Tuning a nanobody against the phosphocarrier protein NPr

The starting design is a nanobody that sits against a largely helical face of the phosphocarrier protein NPr from Planctomyces sp. SH-PL14.

Target sequence: MSETMTLNRTVTVVNENGLHMIPCSLMVRLIKDFQGDVRLSNGQHEADCKSMFDLLQLAAAPGTTLSLTVTGEQAEIMAEQISRFFENGFKLES

Starting nanobody: QVQLVESGGGLVQAGGSLRLSCVVSGSVSYLSVTGWYRQAPGKQRELVAAIDSLGITHYVDSVKGRFTISKDNAKKTVYLQMNSLKPEDTADYFCNLEQESGEFSTVWGQGTQVTVSS

A model of the two together, with the target as the first chain:
Amino acid sequence: MSETMTLNRTVTVVNENGLHMIPCSLMVRLIKDFQGDVRLSNGQHEADCKSMFDLLQLAAAPGTTLSLTVTGEQAEIMAEQISRFFENGFKLES
Amino acid sequence: QVQLVESGGGLVQAGGSLRLSCVVSGSVSYLSVTGWYRQAPGKQRELVAAIDSLGITHYVDSVKGRFTISKDNAKKTVYLQMNSLKPEDTADYFCNLEQESGEFSTVWGQGTQVTVSS
Repeated sequence: MSETMTLNRTVTVVNENGLHMIPCSLMVRLIKDFQGDVRLSNGQHEADCKSMFDLLQLAAAPGTTLSLTVTGEQAEIMAEQISRFFENGFKLES
Repeated sequence: QVQLVESGGGLVQAGGSLRLSCVVSGSVSYLSVTGWYRQAPGKQRELVAAIDSLGITHYVDSVKGRFTISKDNAKKTVYLQMNSLKPEDTADYFCNLEQESGEFSTVWGQGTQVTVSS
């Protein structure tokens, strides 16, 4: 039986346009093959990151800090990829 | 410059179907998302479905299983197939394109009215 991990991280929106449709679409793309759960929270709402609509409802403006929760096999690798995605202003590294 | 032209709206009985079209003219960057929004009288405009340049689709829960967004790259057209329509789907439907080509830009169509009678 594969071991499931839960990781919690803090990520920050650094791009000047916030979490609009393009970054949300790229986030979904980034995690689409991950077999676990990926959540973002602004403290009032929790978004399922496999849902663009949940992500958009966070209304994350520039400078917003979000709680990232990743649960599943290889959660550490996924959390690192997502952290870098935020750090790079929502640009995917090759 | 990019322009969006919607068509396909109309009056339909509950349970019926309509297909909306959003024809895109101009050059679109490979980092783009096309979305269908709707706005009922007195309500805020809400995203209903979206499709990105790789064909990945997204739907609000209230339309999953009933609506299908798709695109035909050769015709530069994004479709919203709406089945099992309900009176609460009555709204103006708008096509929107977000793209990033050095700078973020967004473009809206004029809208097409969908009226679902019971």

Numbering runs sequentially along each chain and follows no antibody scheme. In the nanobody's CDR1, L31 rests on target L26, and V33 on target M21 and I22. In CDR2, D52 hydrogen bonds to target S25, L54 and I56 lie against target R29, A50 meets target M52, and H58 covers target V28 and M52. Framework residues Y37, L47 and V60 together contact target M21 and F53. In CDR3, E98 hydrogen bonds to target H20 and the backbone of M21 and I22, while F104 leans on target N17 and H20.

All structures here, and all verdicts on whether a mutation strengthens, weakens or preserves binding, come from computation rather than experiment. Each step mutates the parent sequence, the best design so far, and is compared with it.

Step 1 combines G35H and I56R, and the variant ranks lower. In the parent, G35 grazes target M21 and I56 lies against target R29; the variant cannot be placed reliably. Histidine may crowd the space left by glycine, or arginine may repel R29, but the two effects cannot be separated.

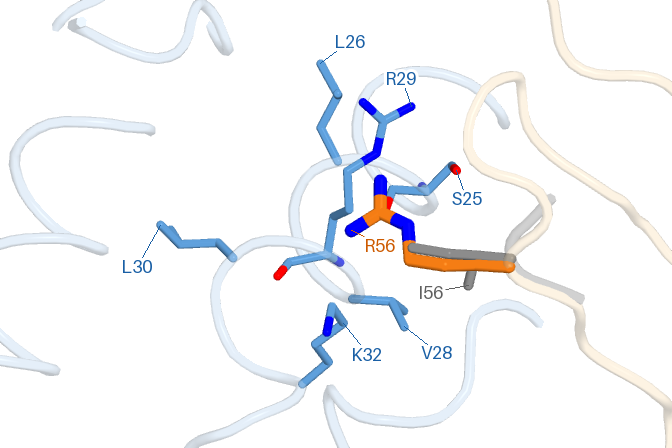
I56R overlaid on the parent's pose, with the old side chain gray, the new one orange, and target residues including S25, V28 and R29 blue. In every panel, a dashed line is a polar contact in that particular model; only those that persist from model to model count as bonds in the text.

Step 2, L54Y, is predicted to be harmless, ranking about level with the parent, which is retained. Tyrosine rests on target R29 as leucine does, so the larger side chain finds no new partner. Binder H58 picks up target F53 without evident benefit.

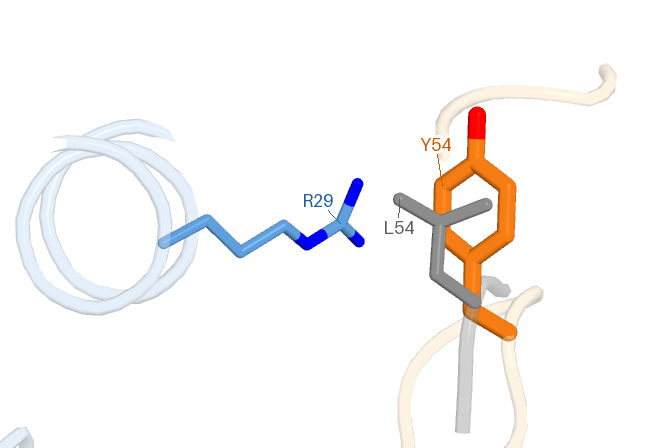
L54Y beside target R29.

With V33I and Y59M in step 3, the modelled interaction gets stronger, and both mutations enter the parent sequence. Isoleucine keeps valine's contacts with target M21 and I22 and also reaches M52, while binder H58 gains target F53. Position 59 only brushes F53 before and after. Better filling of a hydrophobic patch by I33 is the likelier explanation, although neither mutation is tested alone.

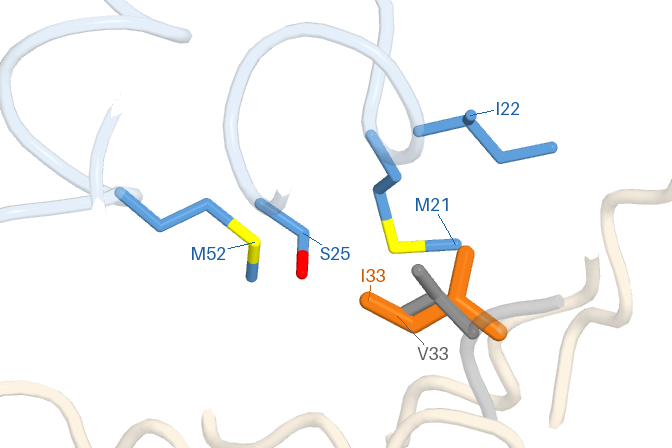
V33I among target M21, I22, S25 and M52.

Step 4 makes F104V, which ranks far higher and is carried forward. Valine touches the same target residues as phenylalanine, N17 and H20, while binder D52 and H58 both gain packing against target S25. A smaller side chain beside this target loop may let CDR2 settle more closely onto the helix.

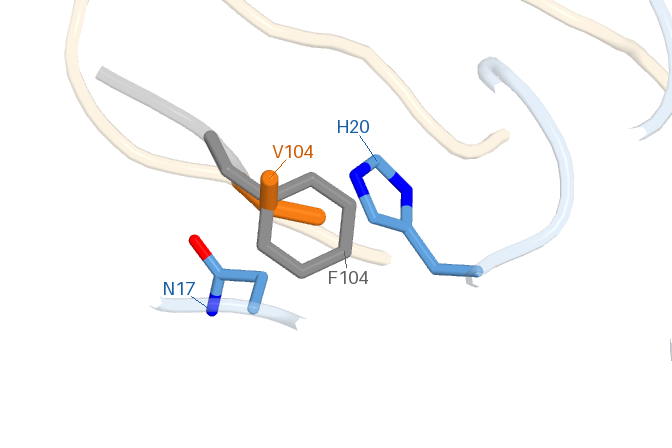
F104V next to target N17 and H20.

In step 5, S32G and I33L together are predicted to be very harmful. The parent's S32 skims target I22, and its I33 sits on target M21 and I22. The variant has no dependable pose, so a looser CDR1 and a poorly fitting leucine both remain possible causes.

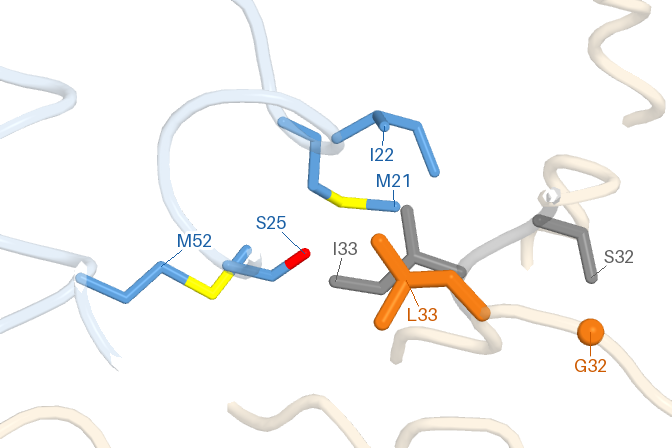
S32G and I33L with target M21, I22, S25 and M52.

Step 6 introduces L54K and E98M, and the modelled interaction gets much weaker. Lysine still lies along target R29. Methionine stays against target M21 and I22 but loses glutamate's hydrogen bonds to their backbone and to H20, plausibly the main cost. Elsewhere, binder D52 trades packing on target S25 for a salt bridge with R29, and binder H58 leaves target F53.

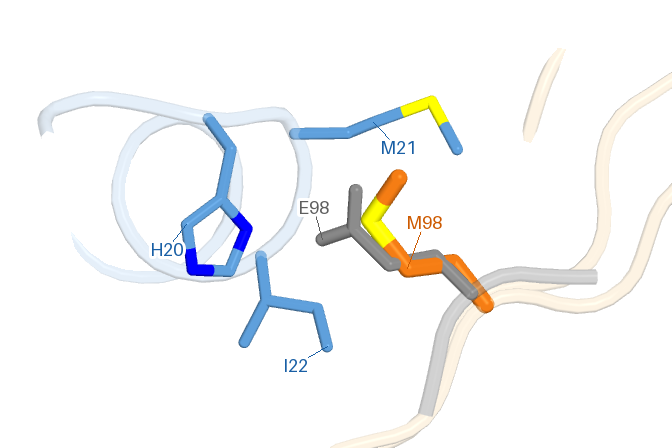
E98M beside target H20, M21 and I22.

The pair in step 7, S32R and E98F, ranks far lower. No trustworthy pose emerges, but phenylalanine cannot make the hydrogen bonds that E98 forms with target H20, M21 and I22. Arginine also adds bulk where serine only grazes target I22, and may contribute.

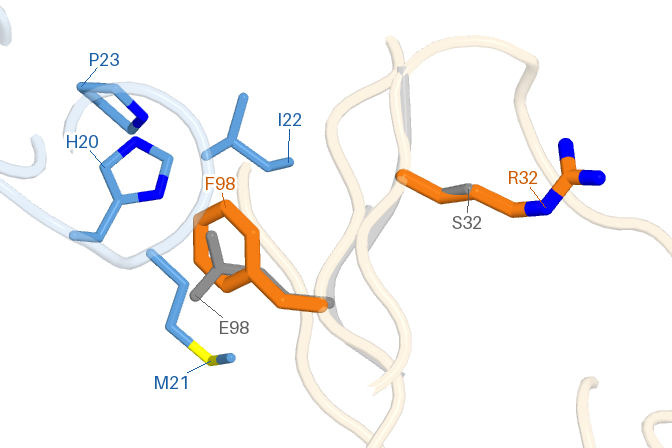
S32R and E98F overlaid on the parent's pose, with target H20, M21, I22 and P23.

Step 8 tries L31W with S32D and is predicted to be harmful. Both original residues lightly touch target I22; afterwards aspartate packs against it, while tryptophan finds no stable partner. Binder I33 loses target I22, binder L47 loses target M21, and binder D52 exchanges its hydrogen bond to target S25 for a salt bridge with R29. These scattered losses suggest that the interface shifts.

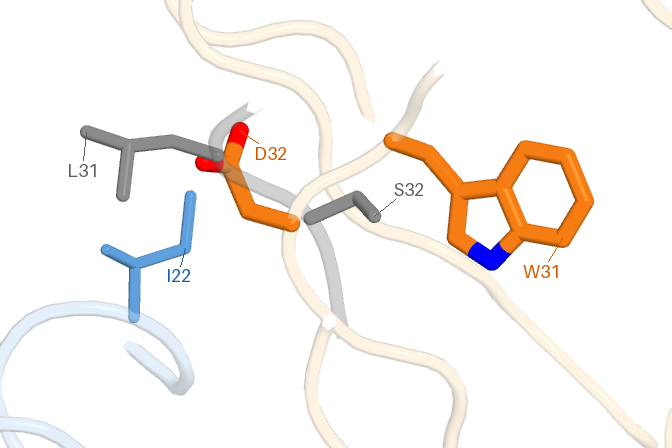
L31W and S32D near target I22.

L54F and I56V follow in step 9, and the variant ranks higher, becoming the parent sequence. Where leucine meets only target R29, phenylalanine also reaches L26 and L92. Valine preserves the R29 contact of position 56. The broader hydrophobic contact may explain the gain, but tyrosine at 54 brought none, so a ring alone seems insufficient and I56V may share the credit.

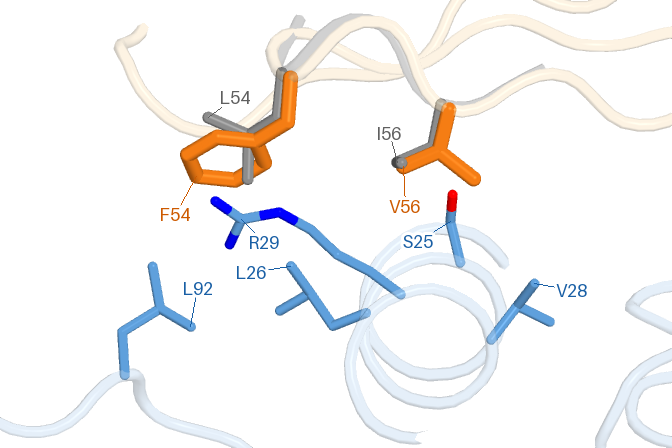
L54F and I56V with target S25, L26, V28, R29 and L92.

In step 10, V56D and V104L make the modelled interaction weaker. Aspartate replaces packing on target R29 with a salt bridge, and leucine keeps target N17 and H20. Binder Y30 gains target L92, but binder F54 loses it, and D52 no longer packs against target S25. The charge pair may not repay the lost packing, or leucine may be too large at 104.

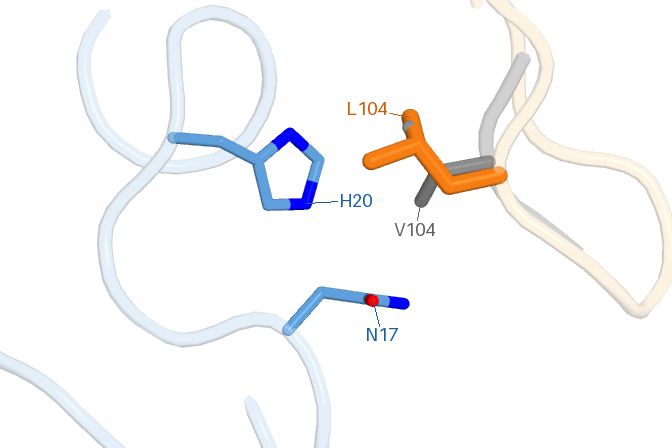
V104L next to target N17 and H20.

Step 11 pairs H58A with V104H and ranks far lower. H58 hydrogen bonds to target S25 and spreads over S25, V28, M52 and F53, whereas alanine retains only M52. Histidine at 104 keeps target N17 and H20, and binder E100 gains target I22. The contacts point to the loss at 58, though added bulk at 104 could also matter.

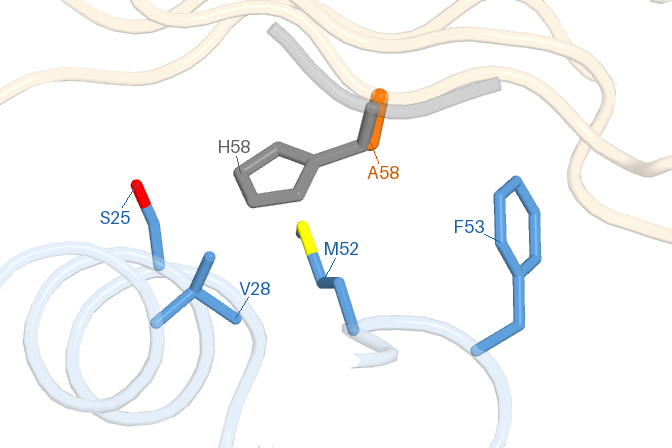
H58A facing target S25, V28, M52 and F53.

I33P, in step 12, is predicted to be very harmful. Isoleucine contacts target M21, I22 and M52, while the proline variant cannot be positioned with confidence. Proline has less reach and constrains the backbone, so it probably disturbs both the packing and the shape of CDR1.

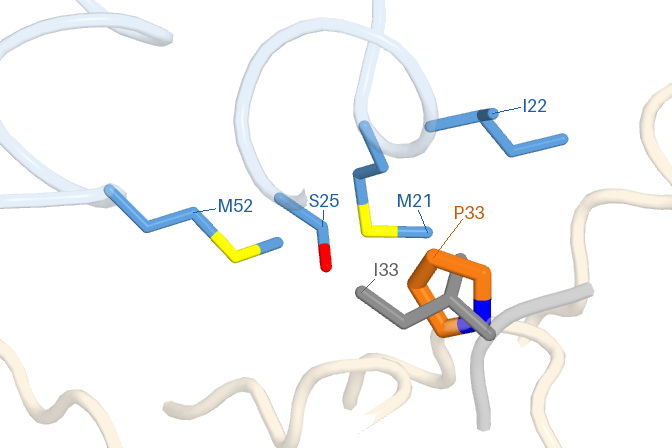
I33P among target M21, I22, S25 and M52.

Step 13 combines I33L and F54W, and the result ranks far lower. The mutations alter two contact patches, one on target M21, I22 and M52, the other on target L26, R29 and L92. Without a reliable pose, the contacts cannot show which is responsible.

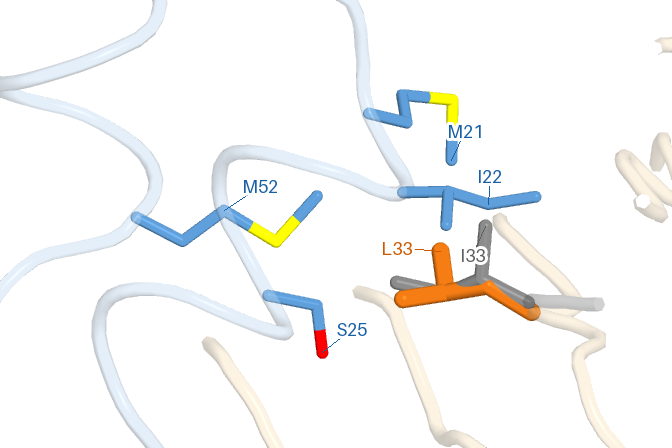
I33L with target M21, I22, S25 and M52.

Step 14 makes I33L alone, and the modelled interaction gets much weaker. Leucine holds target M21 and M52 but loses I22. The two side chains are isomers, so shape appears decisive: isoleucine and valine both branch next to the backbone, and both reach I22. This mutation could also be enough to explain steps 5 and 13.

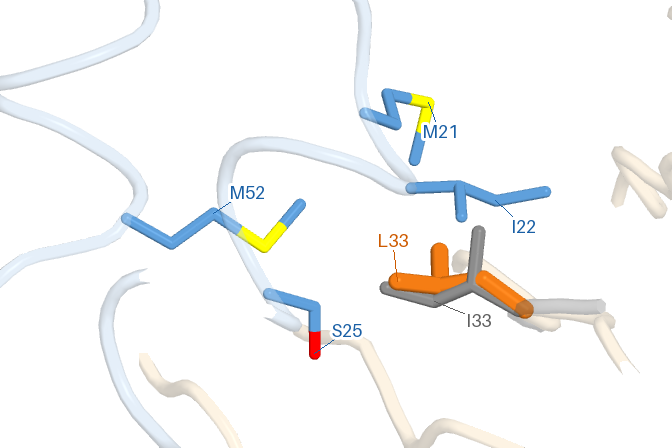
I33L beside target M21, I22, S25 and M52.

In step 15, F54V with H58Y is predicted to be very harmful. Valine gives up target L26 and L92 and scarcely reaches R29. Tyrosine keeps histidine's packing partners but not its hydrogen bond to target S25. Binder D52 also loses S25 and binder V56 loses target R29, although L31 gains target I22. Much of CDR2 seems to loosen.

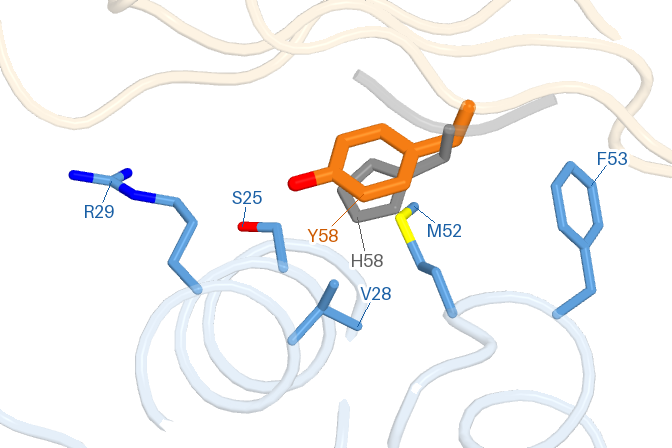
H58Y with target S25, V28, R29, M52 and F53.

Step 16, L31F, ranks far lower. Leucine makes only glancing contact with target I22 and L92, and phenylalanine with I22 alone. So small a change in contacts does not explain so large a drop.

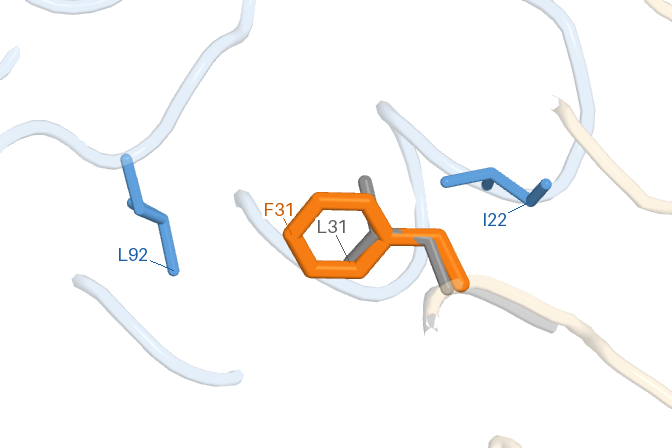
L31F near target I22 and L92.

With L31F and D52S in step 17, the modelled interaction gets much weaker. F31 again just skims target I22, and serine loses aspartate's hydrogen bond and close packing with target S25. Binder F54 gains S25 but leaves target L92. Because L31F alone ranks far lower, the cost of D52S is unknown.

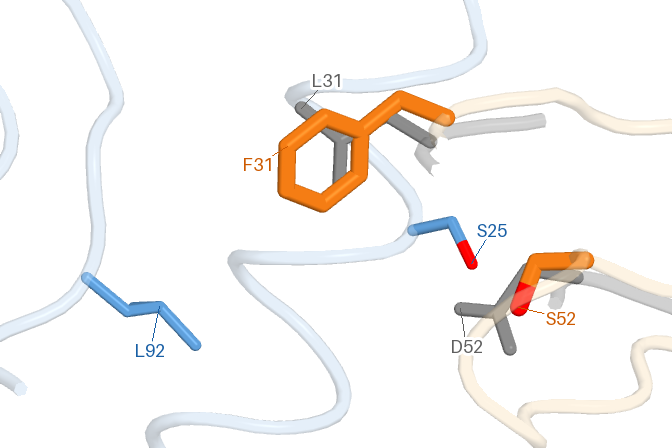
L31F and D52S with target S25 and L92.

Step 18 brings I33Q and A50I, a pair predicted to be very harmful. In the parent, I33 sits on target M21, I22 and M52, and A50 lightly touches both methionines. The variant yields no credible pose. A polar amide may suit this greasy patch poorly, and isoleucine at 50 may overfill it.

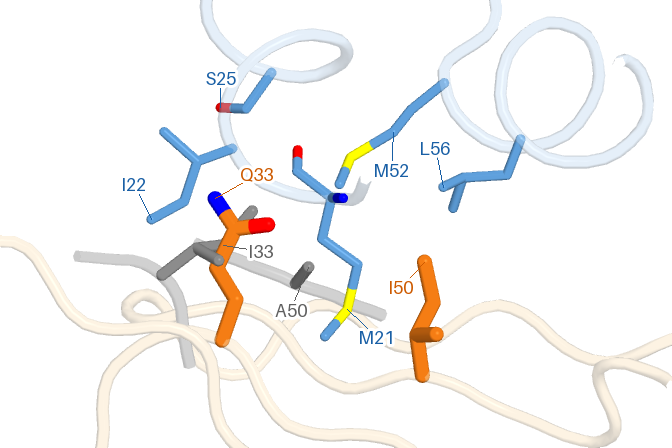
I33Q and A50I among target M21, I22, S25, M52 and L56.

The best design overall is the one made in step 9, carrying V33I, L54F, I56V, Y59M and F104V. It ranks far higher than the starting design, and its interface is predicted with confidence.

Final nanobody: QVQLVESGGGLVQAGGSLRLSCVVSGSVSYLSITGWYRQAPGKQRELVAAIDSFGVTHMVDSVKGRFTISKDNAKKTVYLQMNSLKPEDTADYFCNLEQESGEVSTVWGQGTQVTVSS

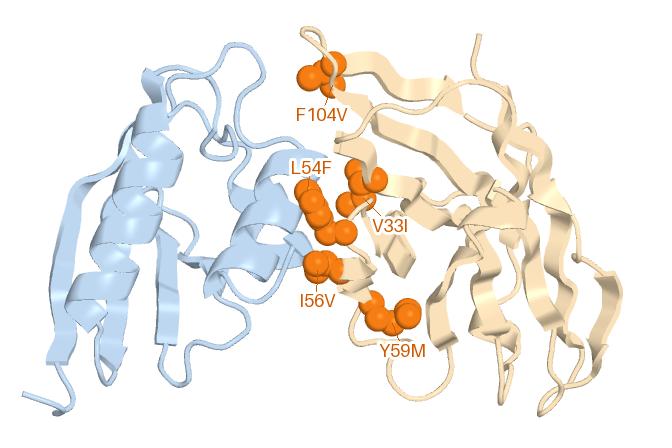
The final complex, with the target pale blue, the binder pale orange, and side chains that differ from the start as orange spheres.

Against this target, the predictions favor closely fitted hydrophobic side chains around a few hydrogen bonds. Binder position 33 favors isoleucine against target M21, I22 and M52, with framework L47 and V60 covering target F53. Phenylalanine at 54, paired with valine at 56, suits the surface formed by target L26, R29 and L92. At 104, compact valine is preferred to phenylalanine beside target N17 and H20. The hydrogen bonds come from binder E98, to target H20 and the neighboring backbone, and from binder D52 and H58, to target S25. These three residues look worth keeping, although each is changed only alongside another mutation.

The predictions disfavor leucine or proline at 33 and phenylalanine at 31, even though that position hardly touches the target. They also give no reason to trade packing or hydrogen bonds for a salt bridge to target R29, since every variant that gains one ranks lower than its parent.